Client: The target is a restriction endonuclease from Bacillaceae: MKWSGHDFEHFLAPLFETHGFKASVTQGSGDYGADLILKNRRKKYVVQAKCYSSNIGIAAVQQAVGAVNFYNANGAMVVTNRYFTKQAEKLAKANNVKLINRTELSDMICKYHRQRKRQLLEVEN

My starting design is a 71-residue minibinder: MLDMKKAKKIAEEALKLYIKEHGPKMGKYAVQGIFLYVLGQLGIEPSEEEEEELIKEIKKIAKRAIKEANQ

Predicted complex (target, then binder):
Amino acid sequence: MKWSGHDFEHFLAPLFETHGFKASVTQGSGDYGADLILKNRRKKYVVQAKCYSSNIGIAAVQQAVGAVNFYNANGAMVVTNRYFTKQAEKLAKANNVKLINRTELSDMICKYHRQRKRQLLEVEN
Amino acid sequence: MLDMKKAKKIAEEALKLYIKEHGPKMGKYAVQGIFLYVLGQLGIEPSEEEEEELIKEIKKIAKRAIKEANQ
Repeated sequence: MKWSGHDFEHFLAPLFETHGFKASVTQGSGDYGADLILKNRRKKYVVQAKCYSSNIGIAAVQQAVGAVNFYNANGAMVVTNRYFTKQAEKLAKANNVKLINRTELSDMICKYHRQRKRQLLEVEN
Repeated sequence: MLDMKKAKKIAEEALKLYIKEHGPKMGKYAVQGIFLYVLGQLGIEPSEEEEEELIKEIKKIAKRAIKEANQ
């Protein structure tokens, strides 16, 4: 069973919350280039979330860049369960877009799981 | 290099916790979530062949665990 794009955003939200963000999934997601809105202290980020079977190219970065102005955000991220092409990495660097690939996503999942496991053990005690 | 025996053990433990929290039923994201958890725990980058094999094994473990939980 694979993630759909919609399910992927809902999966990601609590992971980002474990990492210090307030996360919300956008209504009508994808229409304006953002699948999640993240906020920390004083900054807002738009996020493109791609759960594909292949590496992520420049189109996802371009969509994230476009979403910054539409949502009046301070920055953009692209998140995937795979990796980015070199061209996507170059474009993201040029536009200050944060990329979160499989390696970073796996680390986020491990942190979430540790916190969740601790919470479950506390309930049973 | 992927140690399949160790990877399967990690997947089994993660799946037990998943079933305890969500019941004996697999959500759309569960297999990929367990897969990524295993990679993070092992700190490895699998080959495409290793990824396919581990995903296959996670699906088998999940199917067995759901069957056993429903008995």

Where do they meet?

Consultant: Binder helix 1 lies by the target's R116, K117 and E124. Helix 2 crosses a largely nonpolar surface including W3, F11, L105 and I109, while the following loop and helix 3 reach R82, Y83 and R102. Every structure and outcome here is a computed prediction, with no lab measurement behind it.

Client: Is predicted binding better after E51T, or not?

Consultant: Not. It's predicted to be far worse. E51, in binder helix 3, forms salt bridges with the target's R82 and R102. Threonine is short and neutral, and the binder no longer has a reliable placement, suggesting that this charge pairing anchors it.

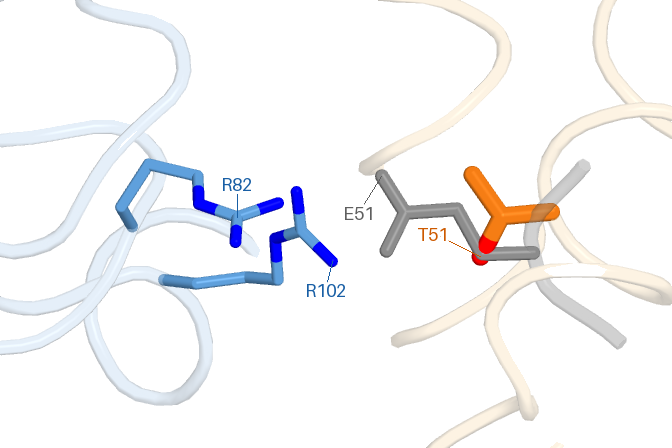
E51T beside target R82 and R102, with the old side chain gray, the new one orange and target residues blue. Throughout, dashed lines are the polar contacts of just the one model drawn; the text follows the consensus of the predictions, so the two can differ.

Client: Tell me plainly whether Y37V helps or harms predicted binding.

Consultant: Harms, in the model. Y37 in helix 2 rests against the target's I109, C110 and H113, but valine reaches only H113. A small branched side chain probably cannot cover what the ring does.

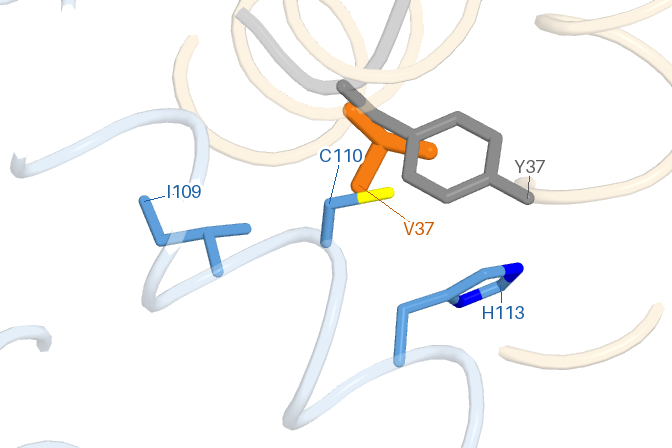
Y37V with target I109, C110 and H113.

Client: Give me a call on E45N with E51G: keep, cut, or indifferent?

Consultant: Cut; predicted binding worsens sharply. The binder's loop residue E45 hydrogen-bonds to target Y83, and E51 pairs with the two arginines. With both acids gone, no dependable pose emerges. That fits the E51T result, though E45N's share is unknown.

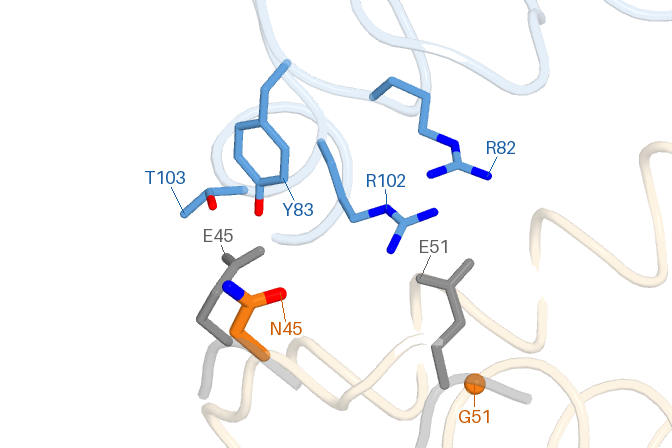
E45N and E51G with target R82, Y83, R102 and T103.

Client: Could you advise me whether E21K with Q32S weakens or strengthens the modelled grip?

Consultant: Weakens it, as modelled. In helix 1, E21's salt bridge to target R116 becomes a meeting of two positive charges. In helix 2, serine retains Q32's contact with target W3. The binder shifts, and its K20 loses a salt bridge to E124. Repulsion is plausible, but the swaps aren't separated.

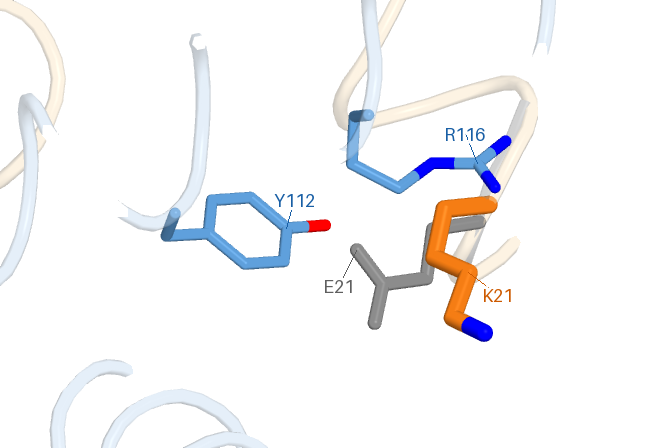
E21K near target Y112 and R116, with the old binder laid onto the new pose.

Client: How would predicted binding shift with A30M and Q32Y?

Consultant: It would likely weaken. In helix 2, A30 only grazes target W3, and methionine finds no lasting partner. Tyrosine at 32 extends from W3 to M1, F11 and N81, but the binder's L36 loses R102 and L105. Added bulk may unseat the helix.

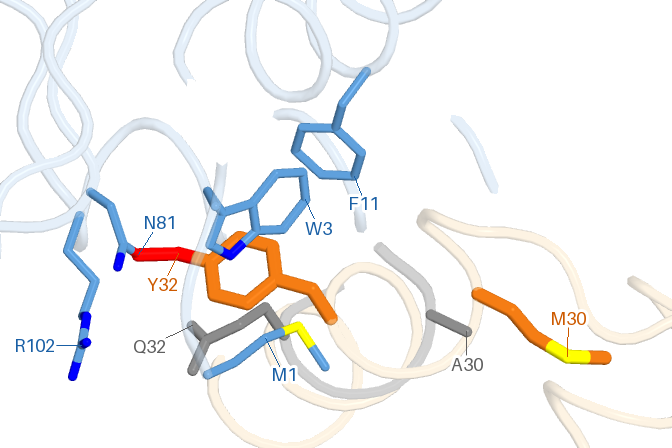
Q32Y and A30M with target M1, W3, F11, N81 and R102.

Client: Tell me whether the L17F, E21L variant gains or loses predicted affinity.

Consultant: It gains a great deal in the prediction and becomes the best design so far. Binder L17 touches only target K117, whereas phenylalanine spans H113, R116, K117 and L120. L21 gives up the salt bridge but still leans on R116. Nearby, binder Y18 gains F11, and H22 meets P14 and hydrogen-bonds to Y112. Arginine and lysine have long hydrocarbon stems, which probably suit this nonpolar pair, though neither swap can be credited alone.

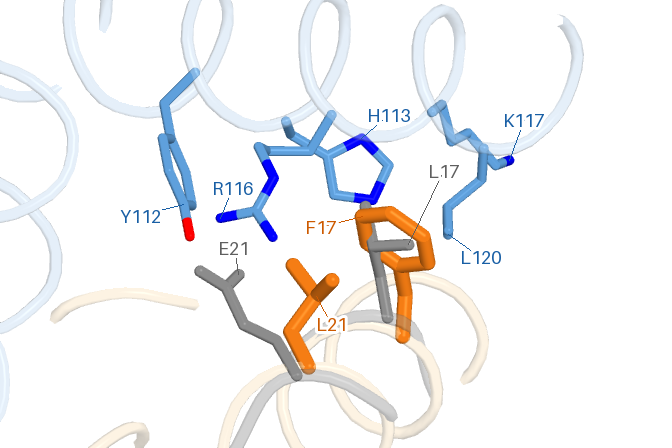
L17F and E21L with target Y112, H113, R116, K117 and L120, the old binder laid onto the new pose.

Client: Building on that, is predicted binding better after Y37F, or not?

Consultant: Not better; about unchanged in the model, so Y37 stays. Phenylalanine drops the tyrosine's hydrogen bond to target H113 but still covers I109, C110 and H113. Given the valine result, the ring seems to matter more than the hydroxyl.

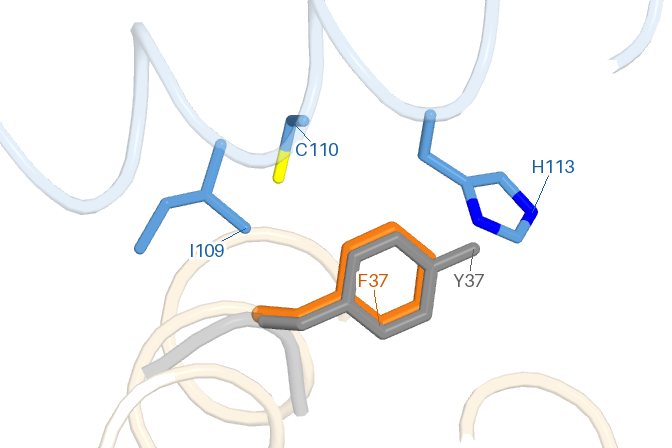
Y37F with target I109, C110 and H113.

Client: Does F17Y with L21E help or harm predicted binding?

Consultant: Harms it badly, by the prediction. E21 restores the salt bridge to target R116, but Y17 keeps only H113. The pose moves, and binder Y18 and H22 lose their contacts with F11, P14 and Y112. The bridge apparently cannot replace nonpolar packing, though either swap could be responsible.

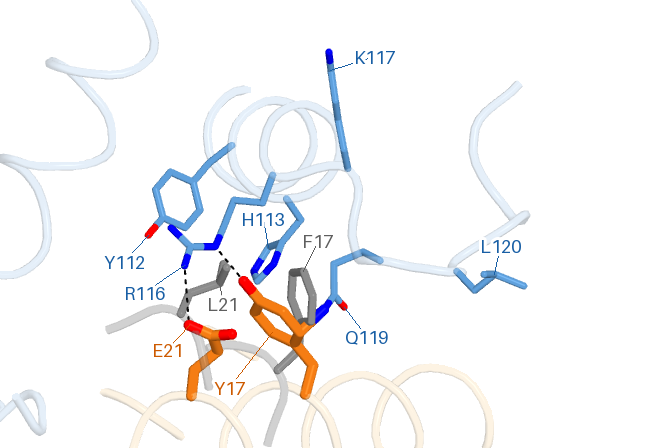
F17Y and L21E with target Y112, H113, R116, K117, Q119 and L120.

Client: Your call on L39I: keep, cut, or indifferent?

Consultant: Cut; modelled binding worsens. Both side chains touch target R102 from helix 2, so the local contact doesn't explain it. Farther away, binder Y18 and H22 lose their partners. Isoleucine branches closer to the backbone and may subtly change how the helices sit.

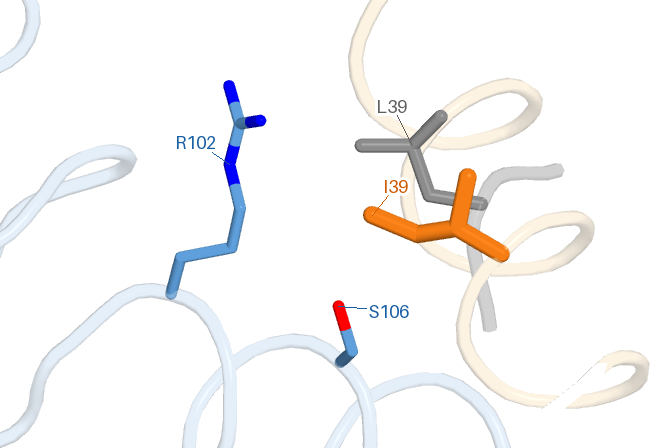
L39I with target R102 and S106.

Client: Does L21K with L36G weaken or strengthen the predicted grip?

Consultant: Weakens it greatly, in the model, leaving the binder's position uncertain. L36 in helix 2 nestles among target R102, L105, S106 and I109, with a backbone hydrogen bond to S106. Glycine removes that side chain and tends to loosen helices, while lysine replaces the leucine beside R116. Both could contribute.

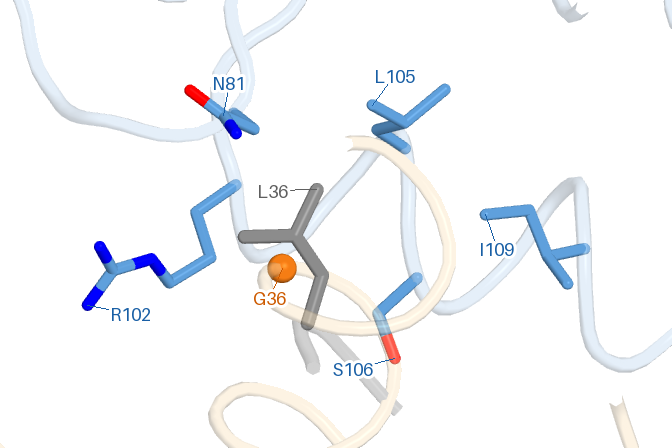
L36G with target N81, R102, L105, S106 and I109.

Client: How would predicted binding shift if the binder took on G40A and Q41S?

Consultant: It would likely weaken a lot. In helix 2, alanine only brushes target S106 and C110, as glycine does, while serine loses Q41's hold on C110. Binder L36 loses S106, hydrogen bond included, and F35 loses R102. The added methyl may push the helix away, or the shorter serine may leave it unsupported.

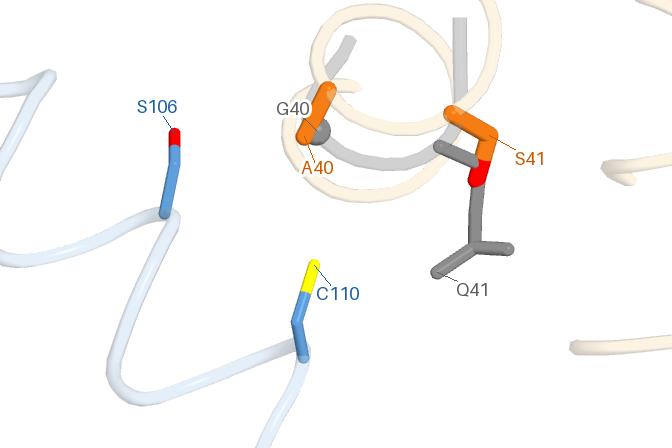
G40A and Q41S with target S106 and C110.

Client: Does the Q32M variant gain or lose predicted affinity?

Consultant: It gains, as computed, and is now the best design so far. Binder Q32 touches target W3 and C51 and hydrogen-bonds to N81. Methionine gives up that bond, stays against all three and adds F8. A flexible nonpolar chain seems to suit this partly aromatic pocket, perhaps fitting where a rigid tyrosine would crowd it.

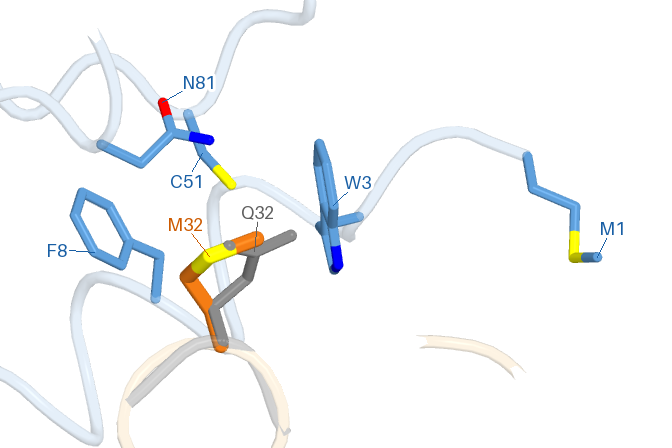
Q32M with target M1, W3, F8, C51 and N81.

Client: With M32 kept, is predicted binding better after F17D with Y29S, or not?

Consultant: Not. The prediction is worse. Aspartate hydrogen-bonds to target H113 and touches L120, but loses R116 and K117 despite their opposite charge. In helix 2, Y29 covers target D7, H10 and F11, which serine hardly reaches. Losing two rings probably costs too much buried surface.

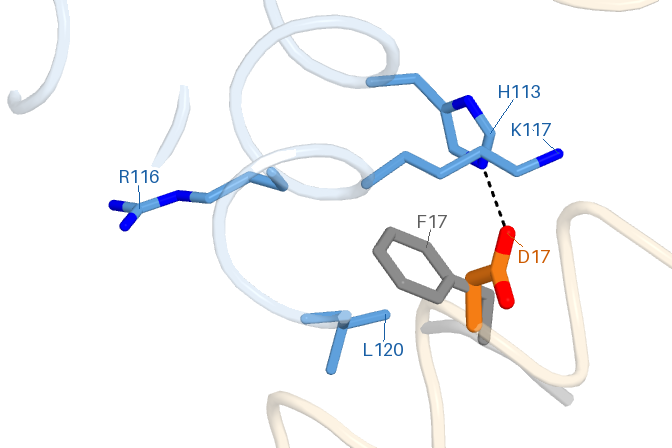
F17D with target H113, R116, K117 and L120.

Client: Tell me plainly whether Y37H with E52L helps or harms predicted binding.

Consultant: Helps, in the model, making this the best design so far. Histidine keeps a ring against target I109 and H113, though it loses C110 and the hydrogen bond. Binder E13 now hydrogen-bonds to H113 and pairs with K117, and Y18 gains Y112. Position 52, in helix 3, has no persistent target contact as either residue. The smaller ring may let helix 1 settle, or leucine may stabilize the binder; this design cannot tell us which.

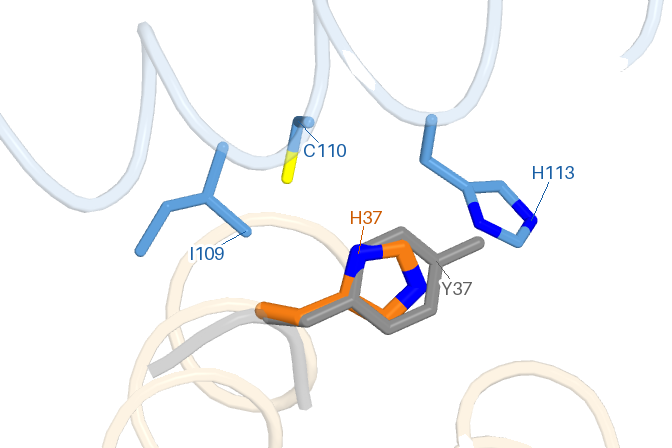
Y37H with target I109, C110 and H113.

Client: With both carried forward, give me a call on L21K: keep, cut, or indifferent?

Consultant: Cut; predicted binding is far worse. Lysine still touches target R116, as leucine does, but brings a like charge close, and binder E13 loses its hydrogen bond to H113. This swap stands alone, so it supports repulsion as a factor in the earlier designs carrying K21.

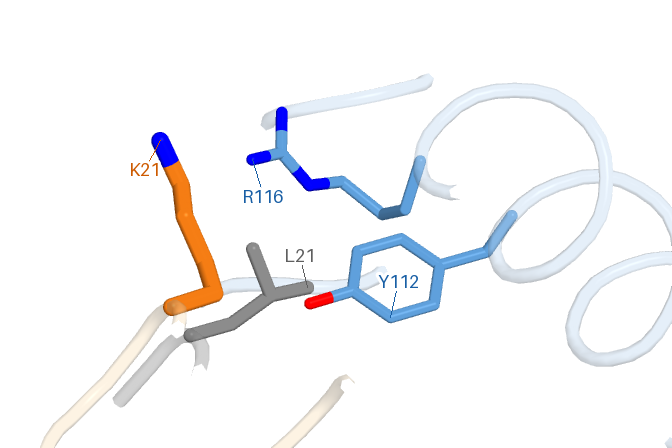
L21K with target Y112 and R116.

Client: Could you advise me whether E45R weakens or strengthens the modelled grip?

Consultant: Weakens it, by the prediction. In the best design so far, E45 hydrogen-bonds to target Y83 and forms a salt bridge with R102. Arginine still lies against Y83 but makes neither bond. This positive patch appears to want an acid from the binder's loop.

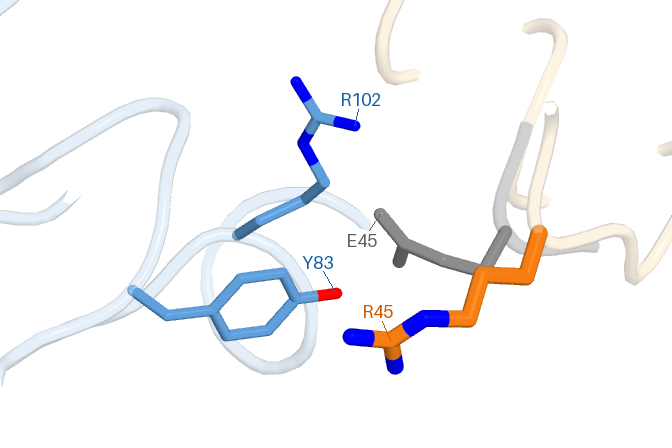
E45R with target Y83 and R102.

Client: How would predicted binding shift with F35G?

Consultant: It would likely weaken severely. F35 in helix 2 lies against target R102, where an aromatic face can complement the flat, positive guanidinium group. Glycine loses that contact, and binder M32 comes away from F8 and N81. The ring probably both holds R102 and steadies the helix.

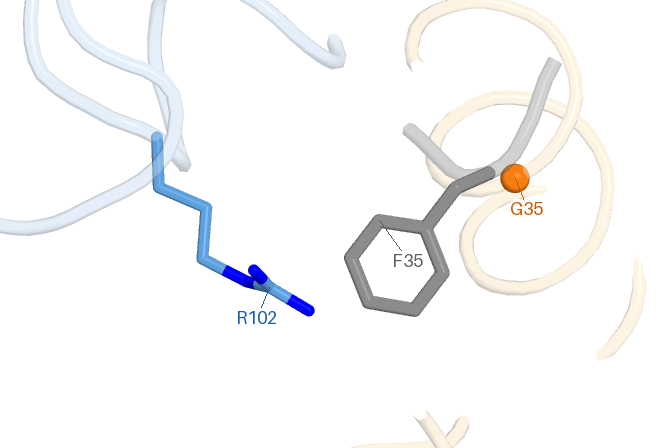
F35G with target R102.

Client: Tell me whether the A14F, Y18R variant gains or loses predicted affinity.

Consultant: It loses affinity in the model. In helix 1, phenylalanine makes fuller contact with target H113 than A14 does, but arginine abandons Y18's partners, F11 and Y112, for W3. The binder shifts, E13 loses both its bonds and H22 leaves P14. Crowding at 14 or the missing ring at 18 could explain it.

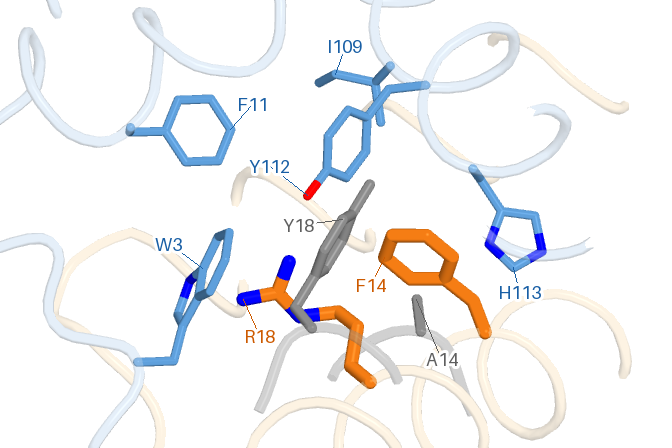
Y18R and A14F with target W3, F11, I109, Y112 and H113.

Client: Which design is best overall?

Consultant: The one carrying L17F, E21L, Q32M, Y37H and E52L, predicted to bind far better than the start, with a confidently modelled interface: MLDMKKAKKIAEEALKFYIKLHGPKMGKYAVMGIFLHVLGQLGIEPSEEEELELIKEIKKIAKRAIKEANQ

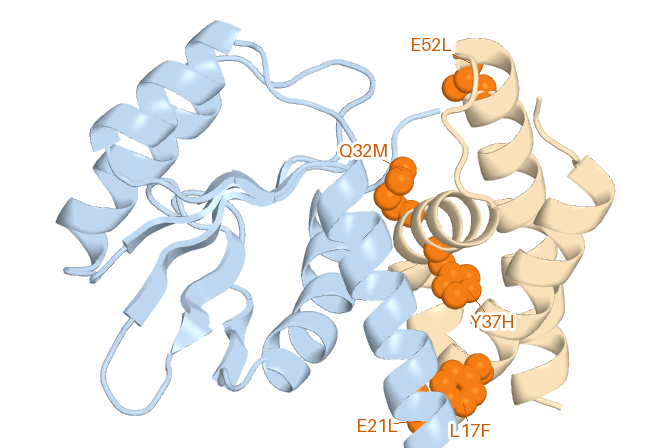
The whole final complex, with the target pale blue, the binder pale orange and side chains that differ from the start as orange spheres.

Client: What does this target want from a binder?

Consultant: The predictions favor acids at binder positions 45 and 51, facing the target's R82, Y83 and R102. Along helix 2, they favor methionine at 32 by F8 and C51, phenylalanine at 35 and leucine at 39 against R102, and a ring at 37 over I109 and H113. On helix 1, they favor phenylalanine at 17 with leucine at 21, covering the surface around R116 and K117. Binder Y18, Y29, L36, G40 and Q41 also look worth retaining, though that evidence comes only from paired swaps.

They disfavor positive charge at 21 or 45, losing the acid at 51, isoleucine at 39 and replacing the interface rings with small side chains. Extra contacts are no guarantee either: a larger side chain can touch more of the target while its neighbors lose their hold.